Fitting an antibody Fv to Stage V sporulation protein G

This site on Stage V sporulation protein G, from Bacillota, poses a problem of mixed chemistry. Nonpolar side chains on a helix lie among acidic and basic ones, and the neighboring strands and loops also carry both charges. A binder has to cover this surface while compensating the polar groups it takes away from water.

The target sequence is: MQISEVRLKKRDGDDKFLASGSITFEGMFVVSGIKVMRAKSGDLFVAYPSWKNSDGEYKDVCFPMTKALREDINMQVLSKYEEL

The starting Fv is: VH: QVQLVQSGAEVKKPGSSVKVSCKASGYTFIDRAISWVRQAPGQGLEWMGRIWPYNDDTNYAQKFQGRVTITADKSTSTAYMELSSLRSEDTAVYYCARRFPVSPGVYFLDYWGQGTTVTVSS VL: QSVLTQPPSASGTPGQRVTISCSGSSSKFESYAINWYQQLPGTAPKLLIYDDSFRFRGVPDRFSGSKSGTSASLAISGLQSEDEADYYCAAFDESLDITVFGGGIKLTVL

Predicted structure:
Amino acid sequence: MQISEVRLKKRDGDDKFLASGSITFEGMFVVSGIKVMRAKSGDLFVAYPSWKNSDGEYKDVCFPMTKALREDINMQVLSKYEEL
Amino acid sequence: QVQLVQSGAEVKKPGSSVKVSCKASGYTFIDRAISWVRQAPGQGLEWMGRIWPYNDDTNYAQKFQGRVTITADKSTSTAYMELSSLRSEDTAVYYCARRFPVSPGVYFLDYWGQGTTVTVSS
Amino acid sequence: QSVLTQPPSASGTPGQRVTISCSGSSSKFESYAINWYQQLPGTAPKLLIYDDSFRFRGVPDRFSGSKSGTSASLAISGLQSEDEADYYCAAFDESLDITVFGGGIKLTVL
Repeated sequence: MQISEVRLKKRDGDDKFLASGSITFEGMFVVSGIKVMRAKSGDLFVAYPSWKNSDGEYKDVCFPMTKALREDINMQVLSKYEEL
Repeated sequence: QVQLVQSGAEVKKPGSSVKVSCKASGYTFIDRAISWVRQAPGQGLEWMGRIWPYNDDTNYAQKFQGRVTITADKSTSTAYMELSSLRSEDTAVYYCARRFPVSPGVYFLDYWGQGTTVTVSS
Repeated sequence: QSVLTQPPSASGTPGQRVTISCSGSSSKFESYAINWYQQLPGTAPKLLIYDDSFRFRGVPDRFSGSKSGTSASLAISGLQSEDEADYYCAAFDESLDITVFGGGIKLTVL
């Protein structure tokens, strides 16, 4: 499953929620609500579209199910963020 | 382009200290940890330690604990490595390198400085 | 602390496939994500493979990585003269928060 496009927009004024955007797969399917976040450690990571349940927990609405796809998404999204 | 540019070669006497700089450009400096890796002549790569410029958190290899100090200056996007009590065995090329966090426990060094030769001789 | 062990040298001729190994004796080795670096003479290392088998961007597909049990391998197919370099396996030890390198292997292309 090939990533064909990553679109990101930088956010100003927040040192933990740094960017948001979308991933397009094979020119055919778009996942919106992708975020670039900063962990407490300082590491940047990719957060997937989620909703907050009644217990106050975030639950992903879509996400990669394989290690290979997850690492490819992380590589491409974090690299795109760096280019902004 | 991401670039790490290091300070020039140094010749030092035993017992002294050396401070090598690593100026980062082409990315937001606080977004990535910087590691220091050395290589003695004809020898392999040896990890010395790293700093998180975001919060100045450091970790050092046990071998260098007490002799190495790694710092960062956010205003100049520059990391520094200082090694004290130099011995002839510290003669090496010293590299800075930037860390990429692919996923928990999966880190690699994606950009490296050009290296700084430090020669310790009497 | 975990030690990554590599043979000191290997050789091959242009067009051959060579395999470069990396091993560890500790139970930690199975948990490591193994990275591979190429160091051409007089230059800084460059990443080839990360997390055992994934090629870094721009790395030709004749380079491949694998890991099984207590051993990891870098394979180079269609060997070329420009592949003559030192090759290092490496890992991040999460429990110690350190990077470890293997001793490196000098590949000679004859």

Binder residues carry the prefix VH or VL, and residues without a prefix belong to the target. Numbering is sequential along each chain and follows no antibody scheme. All structures and binding effects here are computed rather than measured, and may be mistaken. Each variant is built on the current lead, initially the starting Fv.

The first variant combines VH Y54L with VH R99K. VH Y54, in CDR-H2, hydrogen bonds to D15 and rests against R38 and G42, while VH R99, in CDR-H3, forms a salt bridge with D43. The edits are predicted to render the binder less potent. No reliable pose emerges. Leucine lacks the hydroxyl and lysine offers fewer hydrogen-bonding geometries than arginine, so either edit could be responsible.

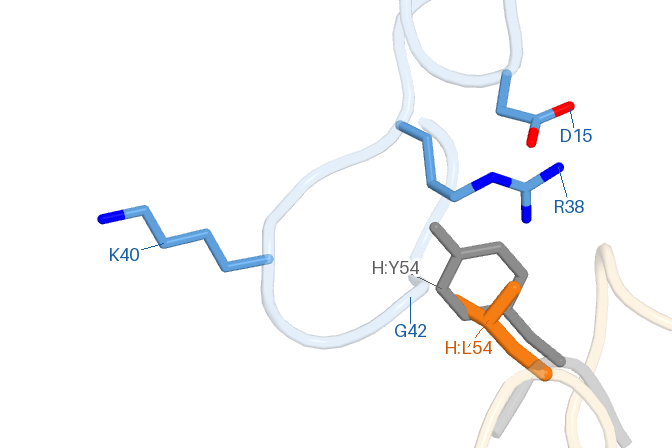
VH Y54L is shown near D15, R38, K40 and G42, with the old side chain gray, the new one orange and target residues blue. Here and below, any dashes link polar atoms that lie close in one sampled model; the description keeps to bonds found in a majority of the models.

The next variant pairs VH D31W with VH V102K. VH D31, in CDR-H1, makes a salt bridge with R38 and touches L44; VH V102, in CDR-H3, touches E71 and has a backbone hydrogen bond to N74. On this prediction, the pair would make binding much weaker. The new contacts are uncertain, but removing the charge partner of R38 is one plausible cost.

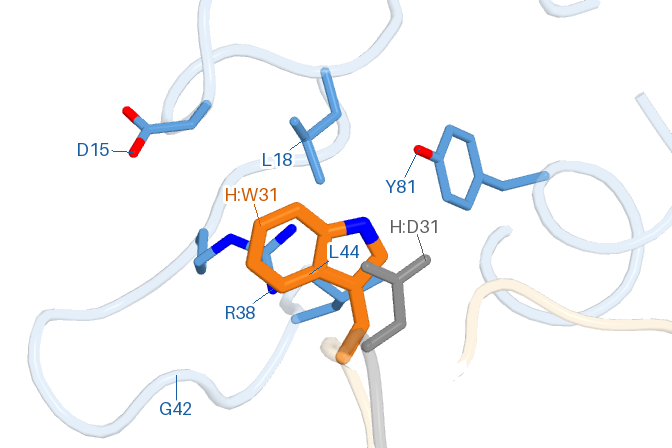
VH D31W, with the variant laid onto the earlier design's pose, is shown near R38, L44 and Y81.

VL Y50K replaces a framework tyrosine that lies against M75 on the helix. In silico, affinity declines sharply relative to the current lead. The complex cannot be placed with confidence, though a charged amine is probably a poor substitute for an aromatic ring beside methionine.

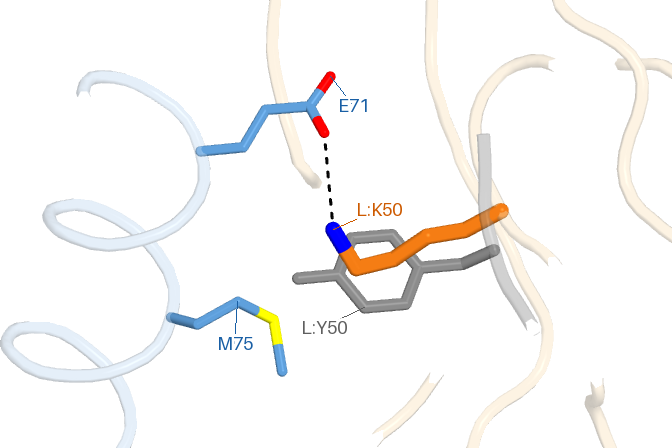
VL Y50K is shown with target E71 and M75.

VH P101L and VH V102Y change adjacent CDR-H3 residues, the proline touching D43 and the valine meeting E71 and N74. The computed verdict is greatly weakened binding. With no dependable pose, the cause stays open: the loop may lose the restraint of proline, or the tyrosine may be too bulky.

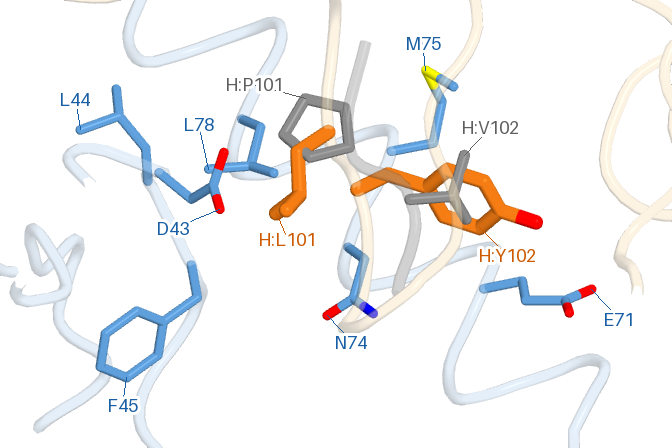
VH P101L and VH V102Y are shown among target residues including D43, L44, E71 and N74.

VH Y54D puts a short acid in place of the ring that contacts D15, R38 and G42. In predicted binding, this variant is severely impaired. Its pose is again unresolved. Aspartate might seem a partner for R38, but it gives up the ring's packing surface and may be repelled by D15.

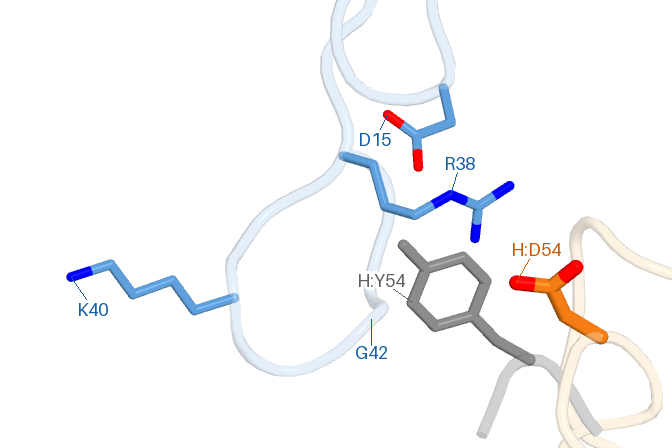
VH Y54D is shown with target D15, R38, K40 and G42.

VH W52Q exchanges a CDR-H2 tryptophan, which lies over G42 and D43, for a smaller amide. If tested, it is expected to come out far ahead of the current lead. Glutamine keeps the G42 contact and hydrogen bonds to D43, while VH Y54 gains packing against D15 and VL F54 against E71. A flexible polar group probably suits this polar stretch better than a bulky indole. The variant becomes the current lead.

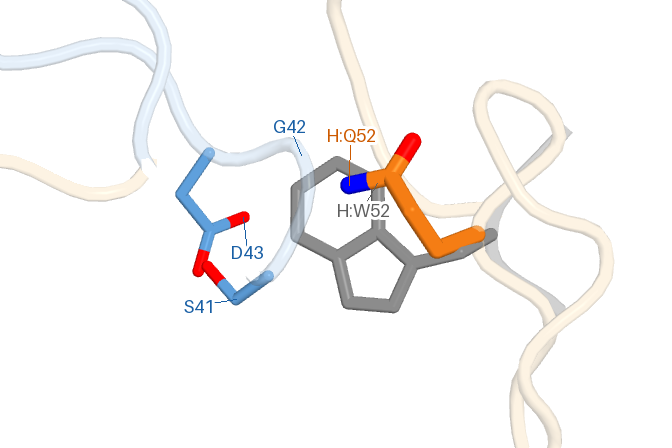
VH W52Q is shown with target S41, G42 and D43.

VH N55Y enlarges a CDR-H2 residue that only grazes K40 and S41. The edit renders the binder less potent in the model. Tyrosine does settle against both residues, VH Q52 gains a hydrogen bond to the G42 backbone, and VH Y54 reaches K16. However, VH Y107 loses its hold on D43, suggesting that local gains disturb the fit elsewhere. The asparagine stays.

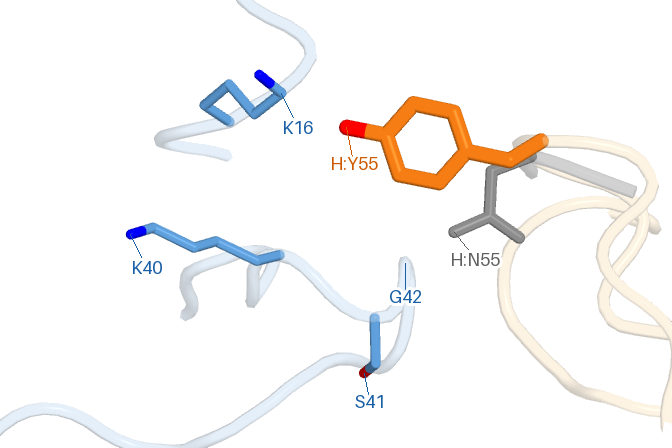
VH N55Y is shown with target K16, K40, S41 and G42.

VL F54L alters a CDR-L2 ring that contacts A68 and E71. By this prediction, binding would be essentially no different. Leucine keeps only the E71 contact, and VL D51 adds packing against K67. Aromatic character seems dispensable here, but the edit is not kept.

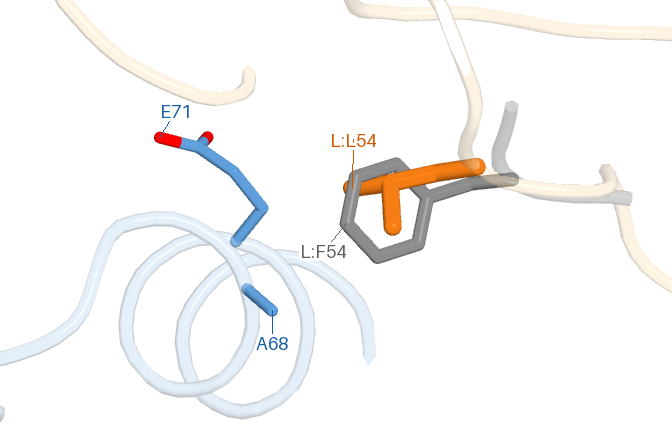
VL F54L is shown with target A68 and E71.

VH Y107R replaces a CDR-H3 tyrosine that both touches D43 and hydrogen bonds to it. Computed affinity is on par with the current lead, which is retained. Arginine forms a salt bridge with D43, apparently trading one useful interaction for another of similar worth.

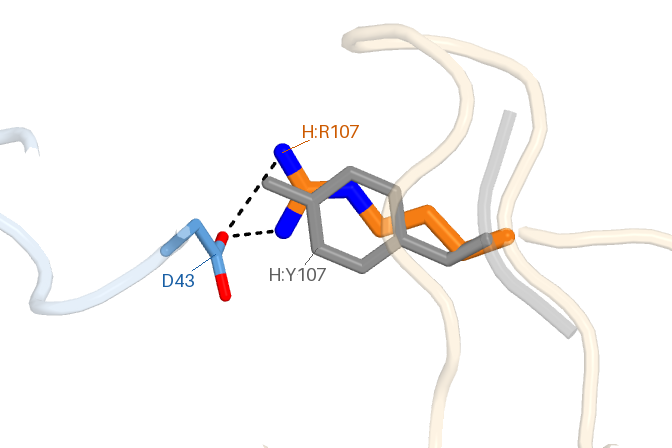
VH Y107R is shown with target D43.

VH D31W is now made alone, at the aspartate that pairs with R38 and touches L44. The prediction is for much weaker binding than in the current lead. Tryptophan lies against L44 and Y81, and VH Q52 bonds to the S41 backbone, but the salt bridge disappears. So do the backbone hydrogen bond from VH I30 to R38 and some packing by VH Y107 and VL F54. Added nonpolar contact apparently cannot repay the loss of two polar links to R38.

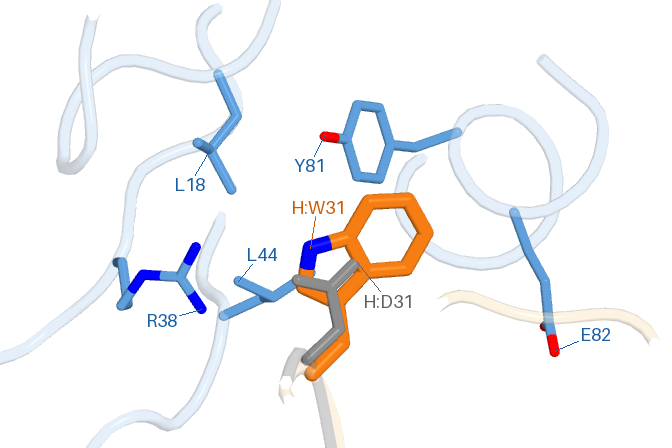
VH D31W is shown with target L18, R38, L44, Y81 and E82.

VH I30T changes the CDR-H1 residue that makes that backbone hydrogen bond to R38. As far as modelled binding goes, the variant is unchanged. Threonine preserves the bond, as is reasonable for a main-chain interaction, and the current lead stands.

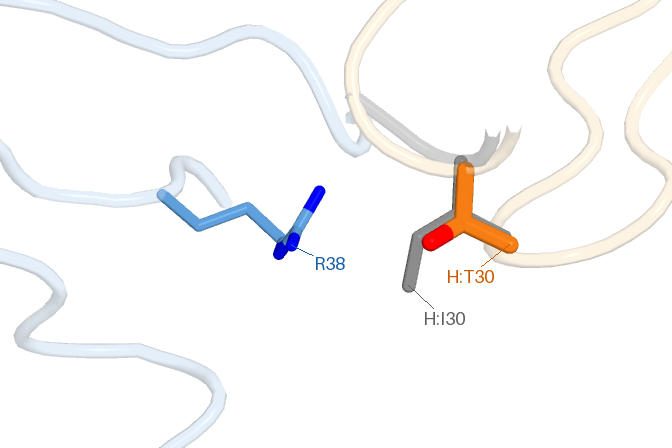
VH I30T is shown with target R38.

VH V106H alters a CDR-H3 residue at the very edge of contact with E71. In a test, it is expected to come out level with the current lead. Histidine remains just as peripheral, which probably explains the tolerance. The bond from VH Q52 to D43 and the contact of VL F54 with E71 lapse without evident cost. The edit is not carried forward.

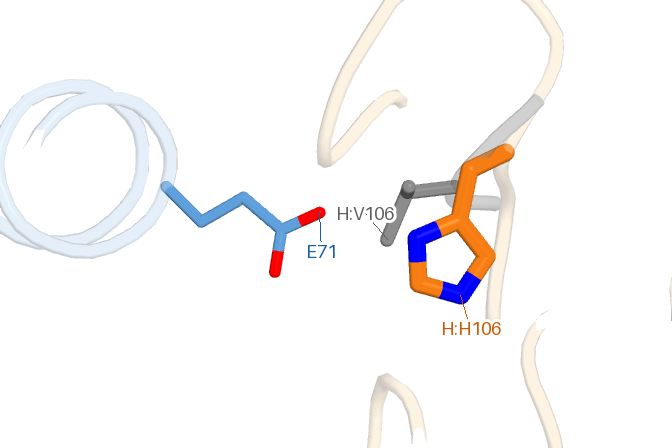
VH V106H is shown with target E71.

VH F100G replaces the CDR-H3 ring that covers M75 and L78. In silico, affinity declines relative to the current lead. Glycine makes no lasting contact. VH P101 takes over both nonpolar residues but leaves D43, while VH V102 loses packing against E71 and VH Y54 against D15. The loop seems to fill the vacancy at the expense of other contacts.

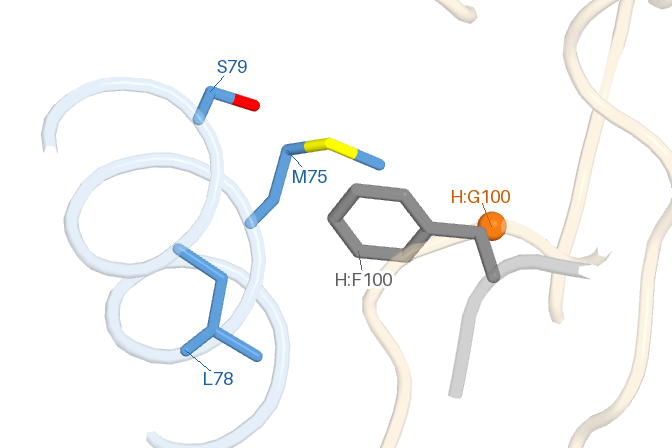
VH F100G is shown with target M75, L78 and S79.

VH P101H and VH V102L revisit the proline beside D43 and the valine beside E71 and N74. Together they are predicted to render the binder more potent, and both enter the current lead. Histidine retains the D43 contact and hydrogen bonds to the L44 backbone. Leucine keeps the backbone bond to N74 and spreads across E71, N74 and M75. VH S103 gains a hydrogen bond to N74 and VL D52 a salt bridge with K67, although VH Q52 loses its bond to D43 and VL F56 leaves M75.

Neither edit can be credited alone. Since proline proves replaceable, the earlier loss at these positions more likely reflects the particular side chains introduced.

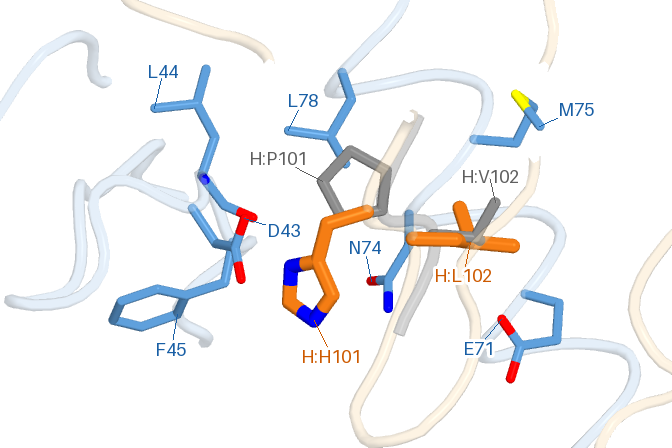
VH P101H and VH V102L are shown among target residues including D43, L44, E71, N74 and M75.

VH I30W is combined with VH R99S. In the current lead, the isoleucine touches R38 as well as bonding to it through the backbone, and the arginine pairs with D43. On this prediction, the edits would make binding far weaker. Tryptophan keeps only the backbone bond, and serine has no stable contact. The recently gained polar links to L44, N74 and K67 also vanish. Losing the D43 salt bridge is a likely cause, though the bulky tryptophan may contribute.

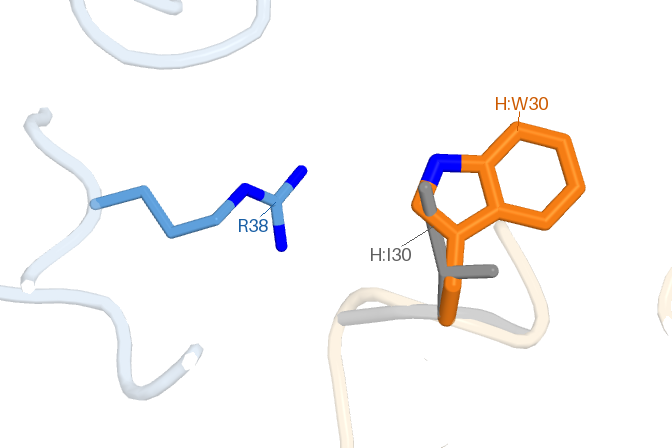
VH I30W is shown with target R38.

The best design overall carries VH W52Q, VH P101H and VH V102L. Its interface is modelled with confidence, and it is predicted to bind far better than the starting Fv.

Its sequence is: VH: QVQLVQSGAEVKKPGSSVKVSCKASGYTFIDRAISWVRQAPGQGLEWMGRIQPYNDDTNYAQKFQGRVTITADKSTSTAYMELSSLRSEDTAVYYCARRFHLSPGVYFLDYWGQGTTVTVSS VL: QSVLTQPPSASGTPGQRVTISCSGSSSKFESYAINWYQQLPGTAPKLLIYDDSFRFRGVPDRFSGSKSGTSASLAISGLQSEDEADYYCAAFDESLDITVFGGGIKLTVL

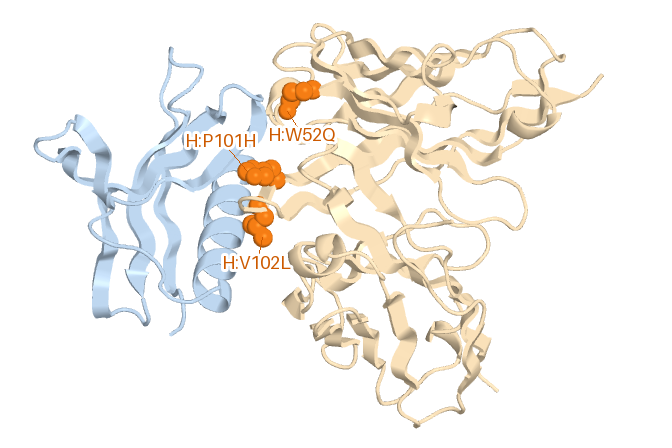
The whole final complex is shown with the target pale blue, the binder pale orange and the side chains that differ from the start as orange spheres.

The predictions favor a binder that matches this target's charges: an acid at VH 31 for R38, and arginine at VH 99 for D43, although the latter is only ever changed alongside another edit. VH R32 and VH R98 pair with E82, and VL D51 and VL D52 with K67, but no variant changes them. Around M75 and L78, the favored cover is nonpolar, supplied by VH F100 and VL Y50 alongside the unvaried VH F108. Tyrosine at VH 54 suits the junction of D15 and R38, glutamine is preferred to tryptophan at VH 52, and histidine and leucine at VH 101 and 102 together span strand and helix.

VH 30, VH 106, VH 107 and VL 54 each tolerate at least one substitution. The predictions disfavor putting charges in place of the rings at VH 54 and VL 50, stripping the side chain from VH 100, and adding aromatic bulk at VH 31 or VH 55, where new packing comes at the cost of existing polar contacts.